# Antibody side-chain replacements against a bacterial glutaredoxin family protein

The target is a bacterial glutaredoxin family protein: MRMQWKLFVTRGCHLCELAEQVIRQAGLAAGAVETVEIGYDPELARRYGVRIPVLRLEPAGVELDWPFGADDVRRLHG

The starting antibody Fv, numbered sequentially along each chain, is: VH: QITLKESGPTLVKPTQTLTLTCTVSGFSLTRWNVHWIRQPPGKALEWLGVIYLNDNKIYNAAFMSRLTITKDNSKNQVVLTMNNMDPVDTATYYCARVGDDIIGFLYWGQGTLVTVSS VL: DIQMTQSPSSLSASVGDRVTITCKASQDVSFFLAWYQQKPGKAPKLLIYDGSTRATGVPDRFSGSGYGTDFTFTISSLQPEDIATYFCQQFFFFIYTFGQGTKLEIK

The predicted pose of the binder on its target:
């Protein structure tokens, strides 16, 4: 079973750029995280639109809402 | 002081159900995941599963048909239940947690040896 | 599942020797690799995480290196108290998997 990280974002989101920096600080390589643009999907926009950026770990289904630090990401990983 | 301690029976007969309790102290089960890991005598460690802070579970596929992990956040307890025990399930059972900002099992219980025999 | 293969399975060395143990992952695990020491009858002790970072209180003679699939654990000057089994563990893919271990003995 493959662990998959998803970062939910929108284009032009300043906080999403900060979240990407935090993810790198936590040691997640760029290929380990799928960036998901929510603006083209009404269901994702409804679920995440006011919450972005959101980091989600599958299959566990745990989520981190902004603000989060590298230590929060690493805690979720373990 | 972060501690984990396994408790439960040390002798189980084949086909019986094993129930082990991990009692934790010094941290909250609402903020930290807890893992179960076992080690058959003289063999490698085997990861059994994890219960997440949000109560979601991931089990090792080799055990998932007979393995259940539950917890009670208010009692600081994580419970492993394993059905249909067999002599090959004889092992030392550990609960463990990663460290603060450390992706590695820094905190282990002392372990409990469970022997499965007639 | 990701297989973690250690070499050698057992090793005998003298006090003061440099000891090297390797761990090969069957798939790229980035740097999410830990090394443990286990003495008989005891729970494992975390020595190295993130491939190369020593856990707090671990002596400087213990080190780790590597990235991706090939990892190395080194004891720079073997001490009598280092008699133990050493094993790696990947933290990148479910299920989490452990190497089979390397038994270290002192001549």
């Amino acid at each position: 079973m493959r662990m998959q990280w998803k970062l939910f974002v929108t284009r032009g989101c300043h906080l999403c750029e900060l979240a990407e920096q935090v993810i790198r600080q936590a040691g997640l390589a760029a290929g380990a995280v799928e960036t998901v643009e929510i603006g083209y999907d009404p269901e994702l926009a409804r679920r995440y639109g006011v919450r972005i950026p959101v980091l989600r770990l599958e299959p566990a289904g745990v989520e981190l809402d902004w603000p989060f630090g590298a230590d929060d990401v690493r805690r979720l990983h373990g | 002081q972060i501690t984990l301690k396994e408790s439960g029976p040390t002798l189980v007969k084949p086909t019986q159900t094993l129930t082990l309790t991990c009692t934790v102290s010094g941290f909250s089960l609402t903020r930290w995941n807890v893992h179960w890991i076992r080690q058959p005598p003289g063999k490698a460690l085997e990861w059994l599963g994890v219960i997440y802070l949000n109560d979601n579970k991931i089990y090792n596929a080799a055990f998932m048909s007979r393995l259940t992990i539950t917890k009670d956040n208010s009692k600081n307890q994580v419970v492993l239940t394993m059905n249909n025990m067999d002599p090959v399930d004889t092992a030392t059972y550990y609960c463990a947690r990663v460290g603060d900002d450390i992706i590695g099992f820094l905190y282990w219980g002392q372990g409990t040896l469970v022997t499965v025999s007639s | 599942d990701i297989q973690m293969t250690q070499s050698p399975s057992s090793l005998s060395a003298s006090v003061g020797d440099r000891v090297t143990i390797t761990c090969k992952a069957s798939q790229d695990v980035s740097f999410f690799l830990a090394w443990y020491q286990q003495k008989p009858g005891k729970a494992p002790k975390l020595l190295i995480y993130d491939g190369s970072t020593r856990a707090t209180g671990v002596p400087d003679r213990f080190s780790g290196s590597g990235y991706g699939t090939d990892f190395t654990f080194t004891i720079s000057s073997l001490q009598p108290e280092d008699i133990a089994t050493y094993f790696c563990q990947q933290f990148f893919f479910f299920i989490y998997t452990f190497g089979q271990g390397t038994k270290l003995e002192i001549k």

All structures and binding effects described here are computed predictions rather than measurements.

## Light-chain F32I/D50Y

Light-chain F32I/D50Y makes the modelled interaction much weaker than that of the starting design, which remains the baseline. Originally, light-chain F32 rests against target L28 and H77, and light-chain D50 forms a salt bridge with target R74. The variant cannot be placed reliably on the target. Losing the ring, the charge pair or both could be responsible.

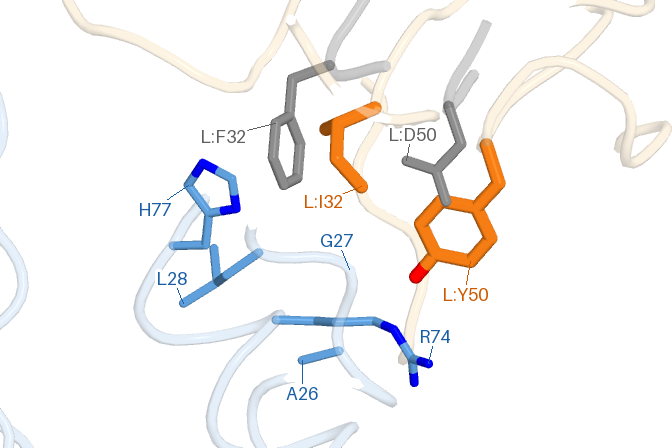
Light-chain F32I/D50Y is shown with old side chains in gray, new ones in orange, and target residues including L28, R74 and H77 in blue. Dashes in these pictures mark polar contacts in a single prediction; the text counts only contacts that most of the models share.

## Heavy-chain R31E and light-chain F94V

With heavy-chain R31E and light-chain F94V, the modelled interaction is about unchanged, and neither is kept. Heavy-chain R31 hydrogen-bonds through its backbone to target R75, although their positive charges lie close. Glutamate removes that repulsion but loses the bond. Light-chain V94 still meets target M3, while giving up the contact with target P59 and a backbone hydrogen bond to target M1. These effects may be small or may cancel.

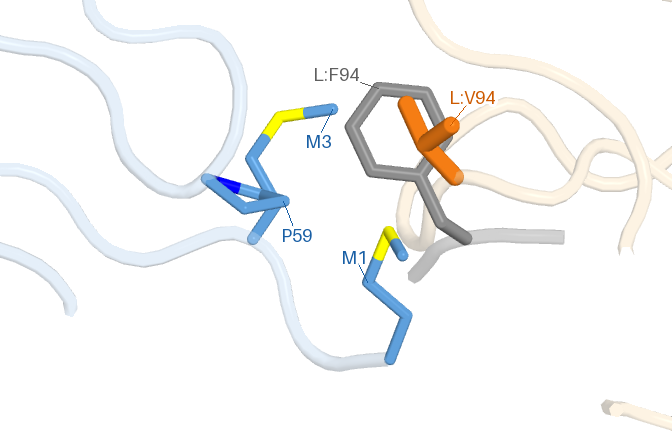
Light-chain F94V appears beside target M1, M3 and P59.

## Heavy-chain N54I and light-chain F32R

Pairing heavy-chain N54I with light-chain F32R greatly weakens the modelled interaction, so the baseline stands. Heavy-chain N54 normally touches target V62, and light-chain F32 lies against target L28 and H77. No dependable arrangement emerges for the variant. This trial and the first both remove F32, suggesting that its ring matters, though neither isolates it.

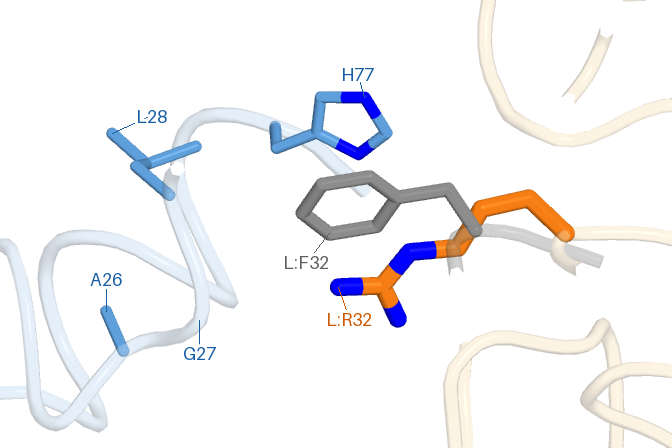
Light-chain F32R is drawn with target A26, G27, L28 and H77.

## Light-chain Y49S

Light-chain Y49S alone leaves the modelled interaction much weaker and is dropped. This framework tyrosine only grazes target R74, yet with serine the position of the antibody becomes uncertain. Direct contact does not explain so large a loss; the ring may support neighbouring binding loops.

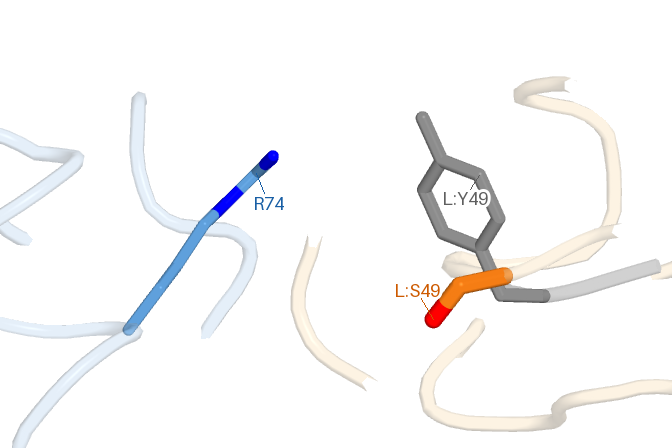
Light-chain Y49S is shown near target R74.

## Light-chain F93D/F94V

After light-chain F93D/F94V, the modelled interaction gets much stronger, and both replacements enter the baseline. Light-chain F93 lies against target R2, whereas aspartate only brushes target M1, R2 and M3. Light-chain V94 preserves the contacts with target M3 and P59 and trades the backbone bond to target M1 for packing against it.

Elsewhere, heavy-chain N33 and N54 gain hydrogen bonds to the backbones of target L76 and A60, respectively, and heavy-chain L53 reaches target V62. Removing the adjacent rings may let the whole antibody settle more closely, but the credit belongs to the pair.

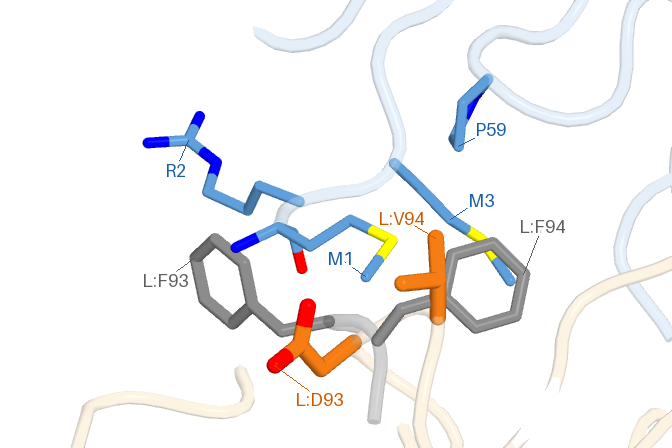
Light-chain F93D/F94V appears with target M1, R2, M3 and P59.

## Heavy-chain I102E

Heavy-chain I102E weakens the modelled interaction and is not retained. The isoleucine makes marginal contact with target R74, and glutamate finds no lasting partner. Neighbouring heavy-chain D101 loses its salt bridge to target R74 and its contact with target D71. Another acid directly after heavy-chain D100 and D101 may distort this loop, CDR-H3, through repulsion.

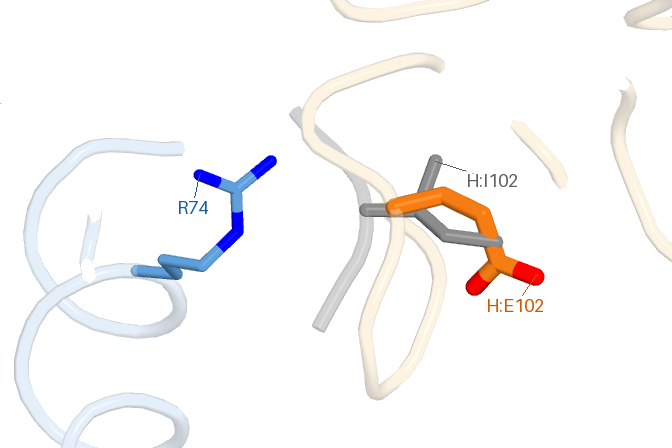
Heavy-chain I102E is drawn alongside target R74.

## Heavy-chain D101Y

With heavy-chain D101Y, the modelled interaction gets stronger, and the tyrosine is carried forward. The aspartate's salt bridge to target R74 disappears, but the backbone hydrogen bond to that arginine survives, as does packing with target D71 and R74. Tyrosine also reaches target A70 and hydrogen-bonds to the backbone of target Q25. Broader coverage of the helix, with less negative charge beside target D71, plausibly outweighs the lost salt bridge.

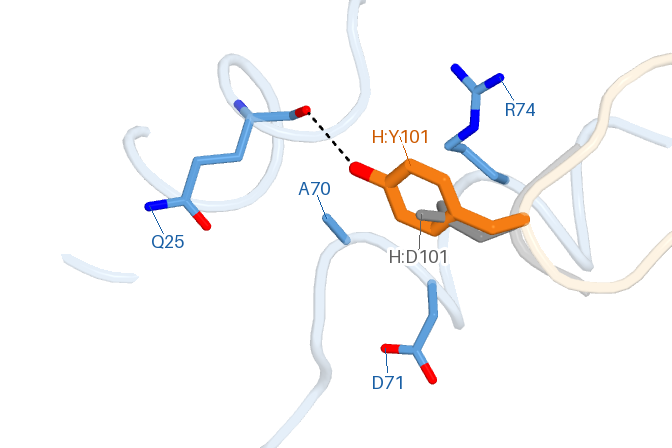
Heavy-chain D101Y is shown among target Q25, A70, D71 and R74.

## Heavy-chain R31E/Y52F

Heavy-chain R31E/Y52F gives a much weaker modelled interaction, leaving the baseline in place. Heavy-chain E31 again loses the backbone bond to target R75, while heavy-chain F52 keeps the tyrosine's contacts with target A60 and V62. Hydrogen bonds from heavy-chain N33 to target L76 and from heavy-chain Y101 to target Q25 disappear, and a new salt bridge between light-chain D93 and target R2 does not compensate. Because R31E was tolerated earlier, the missing hydroxyl is a suspect, although the background differs.

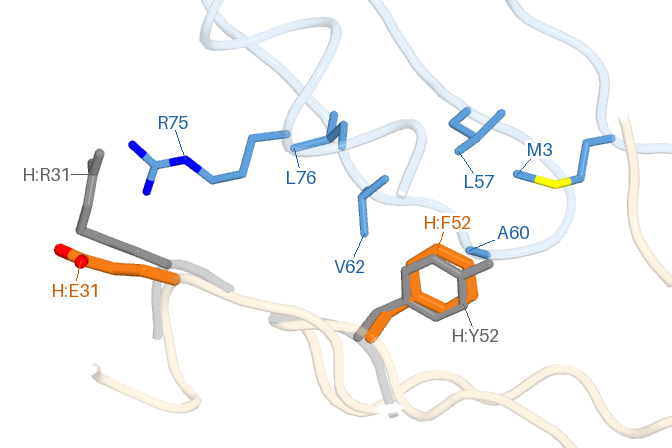
Heavy-chain R31E/Y52F appears with target residues including A60, V62, R75 and L76.

## Heavy-chain R31N and light-chain D93L

When heavy-chain R31N accompanies light-chain D93L, the modelled interaction gets much weaker, and both are discarded. Heavy-chain N31 lacks the backbone bond to target R75. In the current baseline, light-chain D93 contacts target R2 and M3 and hydrogen-bonds to the latter's backbone; leucine instead leans against target Q4. Heavy-chain N54 also loses its bonds to target A60 and G61. The loss of hydrogen bonds probably matters, but cannot be assigned to either replacement alone.

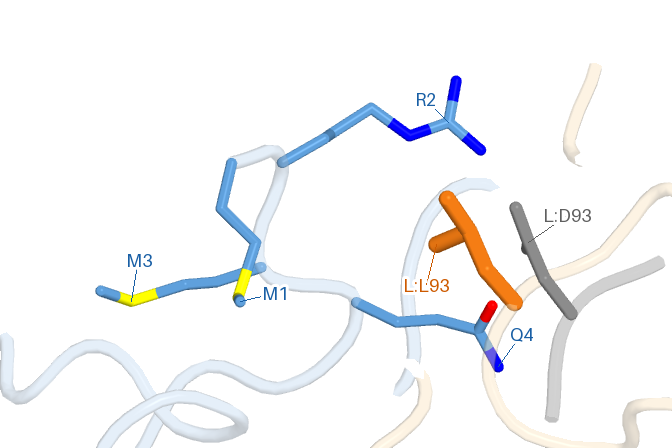
Light-chain D93L is drawn beside target M1, R2, M3 and Q4.

## Light-chain Y96V

Light-chain Y96V strengthens the modelled interaction and joins the baseline. The tyrosine touches target M3 and hydrogen-bonds to the backbone of target H77, whereas valine has no persistent target contact. The gains lie nearby: light-chain F91 meets target G78, and light-chain D93 touches target M1 and bonds to its backbone. A smaller side chain may allow the rest of CDR-L3 to fit better.

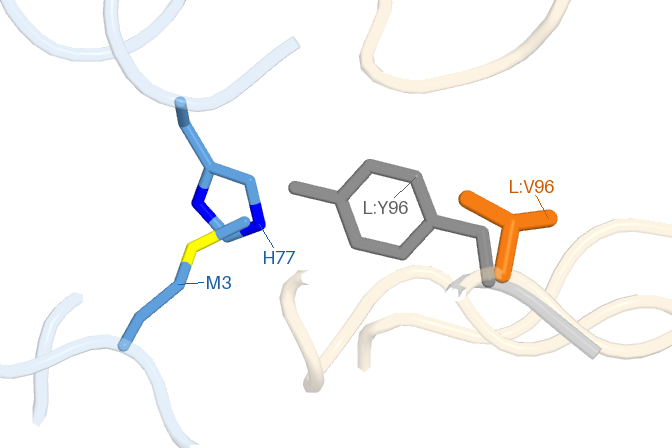
Light-chain Y96V is shown with target M3 and H77.

## Heavy-chain I103W and light-chain D93E

Combining heavy-chain I103W with light-chain D93E makes the modelled interaction weaker, so neither stays. Tryptophan keeps the isoleucine's contacts with target R74 and H77, reaches target W5 and L28, and bonds to the backbone of target R74. However, light-chain E93 loses the aspartate's hydrogen bonds to target M1 and R2. Light-chain V94 also releases target M1, and light-chain F32 leaves target H77. The longer acid may fit poorly, or the large ring may displace its neighbours.

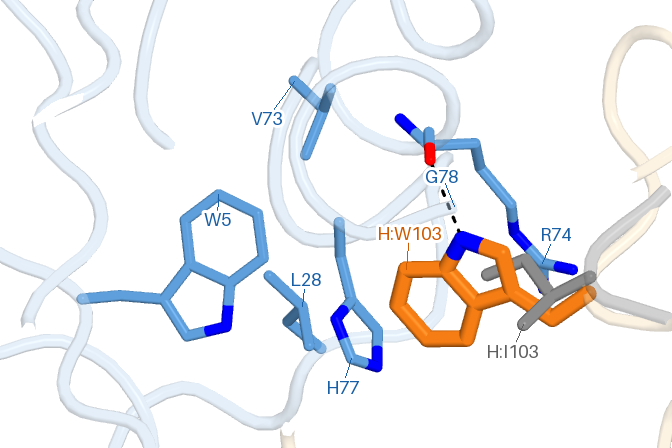
Heavy-chain I103W appears among target residues including W5, L28, R74 and H77.

## Light-chain D93I

With light-chain D93I, the modelled interaction gets weaker, and aspartate is retained. Isoleucine rests against target R2, but its side chain cannot reproduce the hydrogen bonds to the backbone of target M1 and R2. This isolated replacement suggests that the target's N-terminus is better served here by a hydrogen-bond acceptor than by hydrophobic bulk.

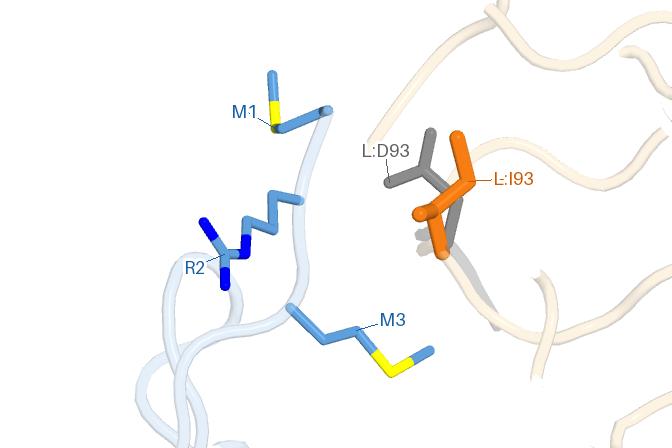
Light-chain D93I is drawn near target M1, R2 and M3.

## Heavy-chain V98Q and light-chain D93M

Heavy-chain V98Q and light-chain D93M together sharply weaken the modelled interaction and are set aside. Glutamine keeps the valine's contact with target G78 and adds a hydrogen bond to its backbone, while heavy-chain N33 switches its bond from target L76 to G78. Light-chain M93, like isoleucine, touches target R2 but forfeits the aspartate's hydrogen bonds. Either replacement could contribute to the decline.

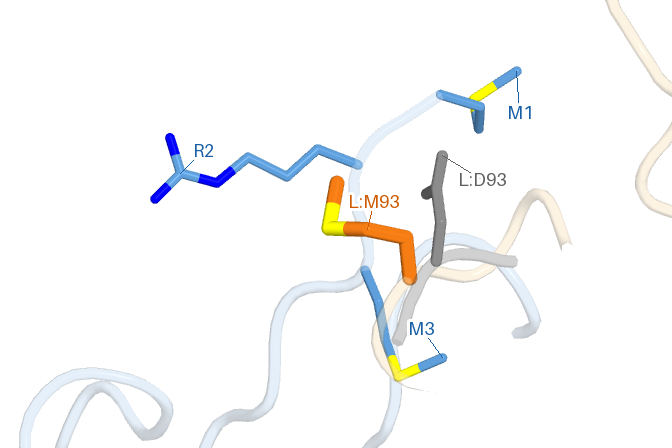
Light-chain D93M is shown alongside target M1, R2 and M3.

## Heavy-chain R31D/V98K

Under heavy-chain R31D/V98K, the modelled interaction becomes much weaker, and the baseline holds. Heavy-chain D31 preserves the backbone bond to target R75. Lysine extends beyond the valine's contact with target G78 to touch target H77 and bond to the backbone of target R74. Heavy-chain N33 again exchanges its bond to target L76 for one to G78. The shared shift hints that long side chains crowd this site, though neither glutamine nor lysine is tested alone.

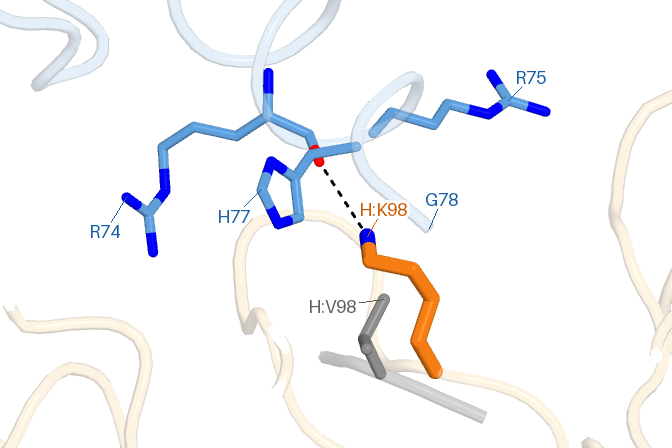
Heavy-chain V98K appears with target R74, R75, H77 and G78.

## Heavy-chain V98T

Heavy-chain V98T leaves the modelled interaction essentially level and is not adopted. Threonine touches target G78 as valine does, although light-chain D93 loses its hold on target M1. Since the exchanged residues have similar shapes, size may matter more than polarity here.

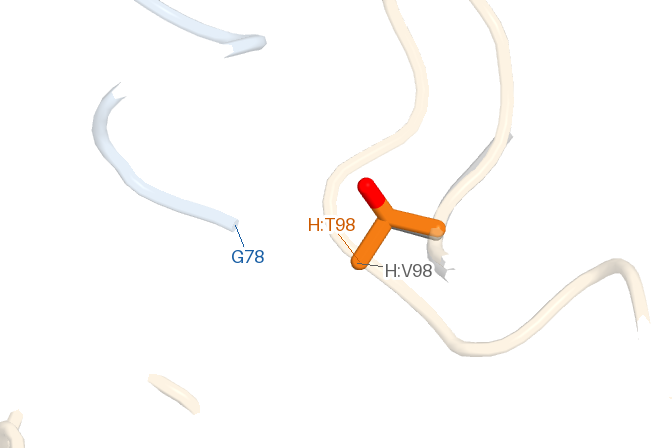
Heavy-chain V98T is drawn next to target G78.

## Heavy-chain D101Y and light-chain F93D/F94V/Y96V

The best-ranked design carries heavy-chain D101Y and light-chain F93D/F94V/Y96V. Its interface is confidently predicted, and its modelled interaction is much stronger than that of the starting design.

Its sequence is: VH: QITLKESGPTLVKPTQTLTLTCTVSGFSLTRWNVHWIRQPPGKALEWLGVIYLNDNKIYNAAFMSRLTITKDNSKNQVVLTMNNMDPVDTATYYCARVGDYIIGFLYWGQGTLVTVSS VL: DIQMTQSPSSLSASVGDRVTITCKASQDVSFFLAWYQQKPGKAPKLLIYDGSTRATGVPDRFSGSGYGTDFTFTISSLQPEDIATYFCQQFFDVIVTFGQGTKLEIK

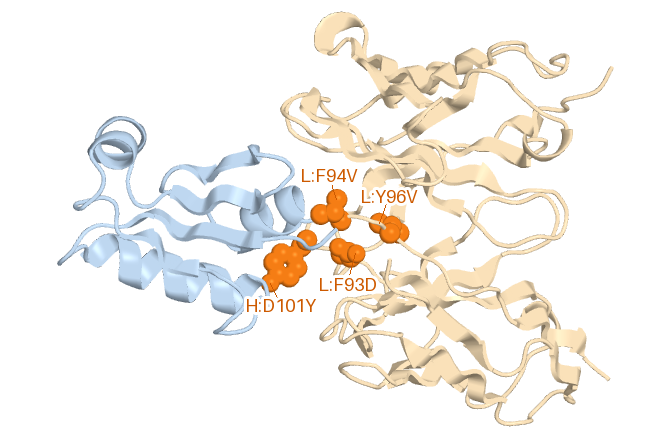
The whole final complex shows the target in pale blue, the antibody in pale orange, and side chains that differ from the start as orange spheres.

## What this target wants from a binder

At the target's N-terminus, the predictions favor a compact CDR-L3: light-chain D93 to accept backbone hydrogen bonds, light-chain V94 to fit against target M1, M3 and P59, and valine over tyrosine at light-chain position 96.

Along the target's C-terminal helix, they favor aromatic heavy-chain Y101, in a setting where light-chain D50 pairs with target R74 and both heavy-chain I103 and light-chain F32 cover target H77. A small branched residue, valine or threonine, suits heavy-chain position 98 beside target G78. The preferred design also keeps heavy-chain N33 bonded to target L76, and heavy-chain Y52 and N54 against target A60 to V62.

The predictions argue against serine in place of light-chain Y49, glutamate at heavy-chain position 102, and hydrophobic residues at light-chain position 93. Less directly, the paired replacements caution against removing light-chain F32 or the hydroxyl of heavy-chain Y52, and against enlarging heavy-chain residues 98 and 103, even when the larger side chain adds contacts of its own.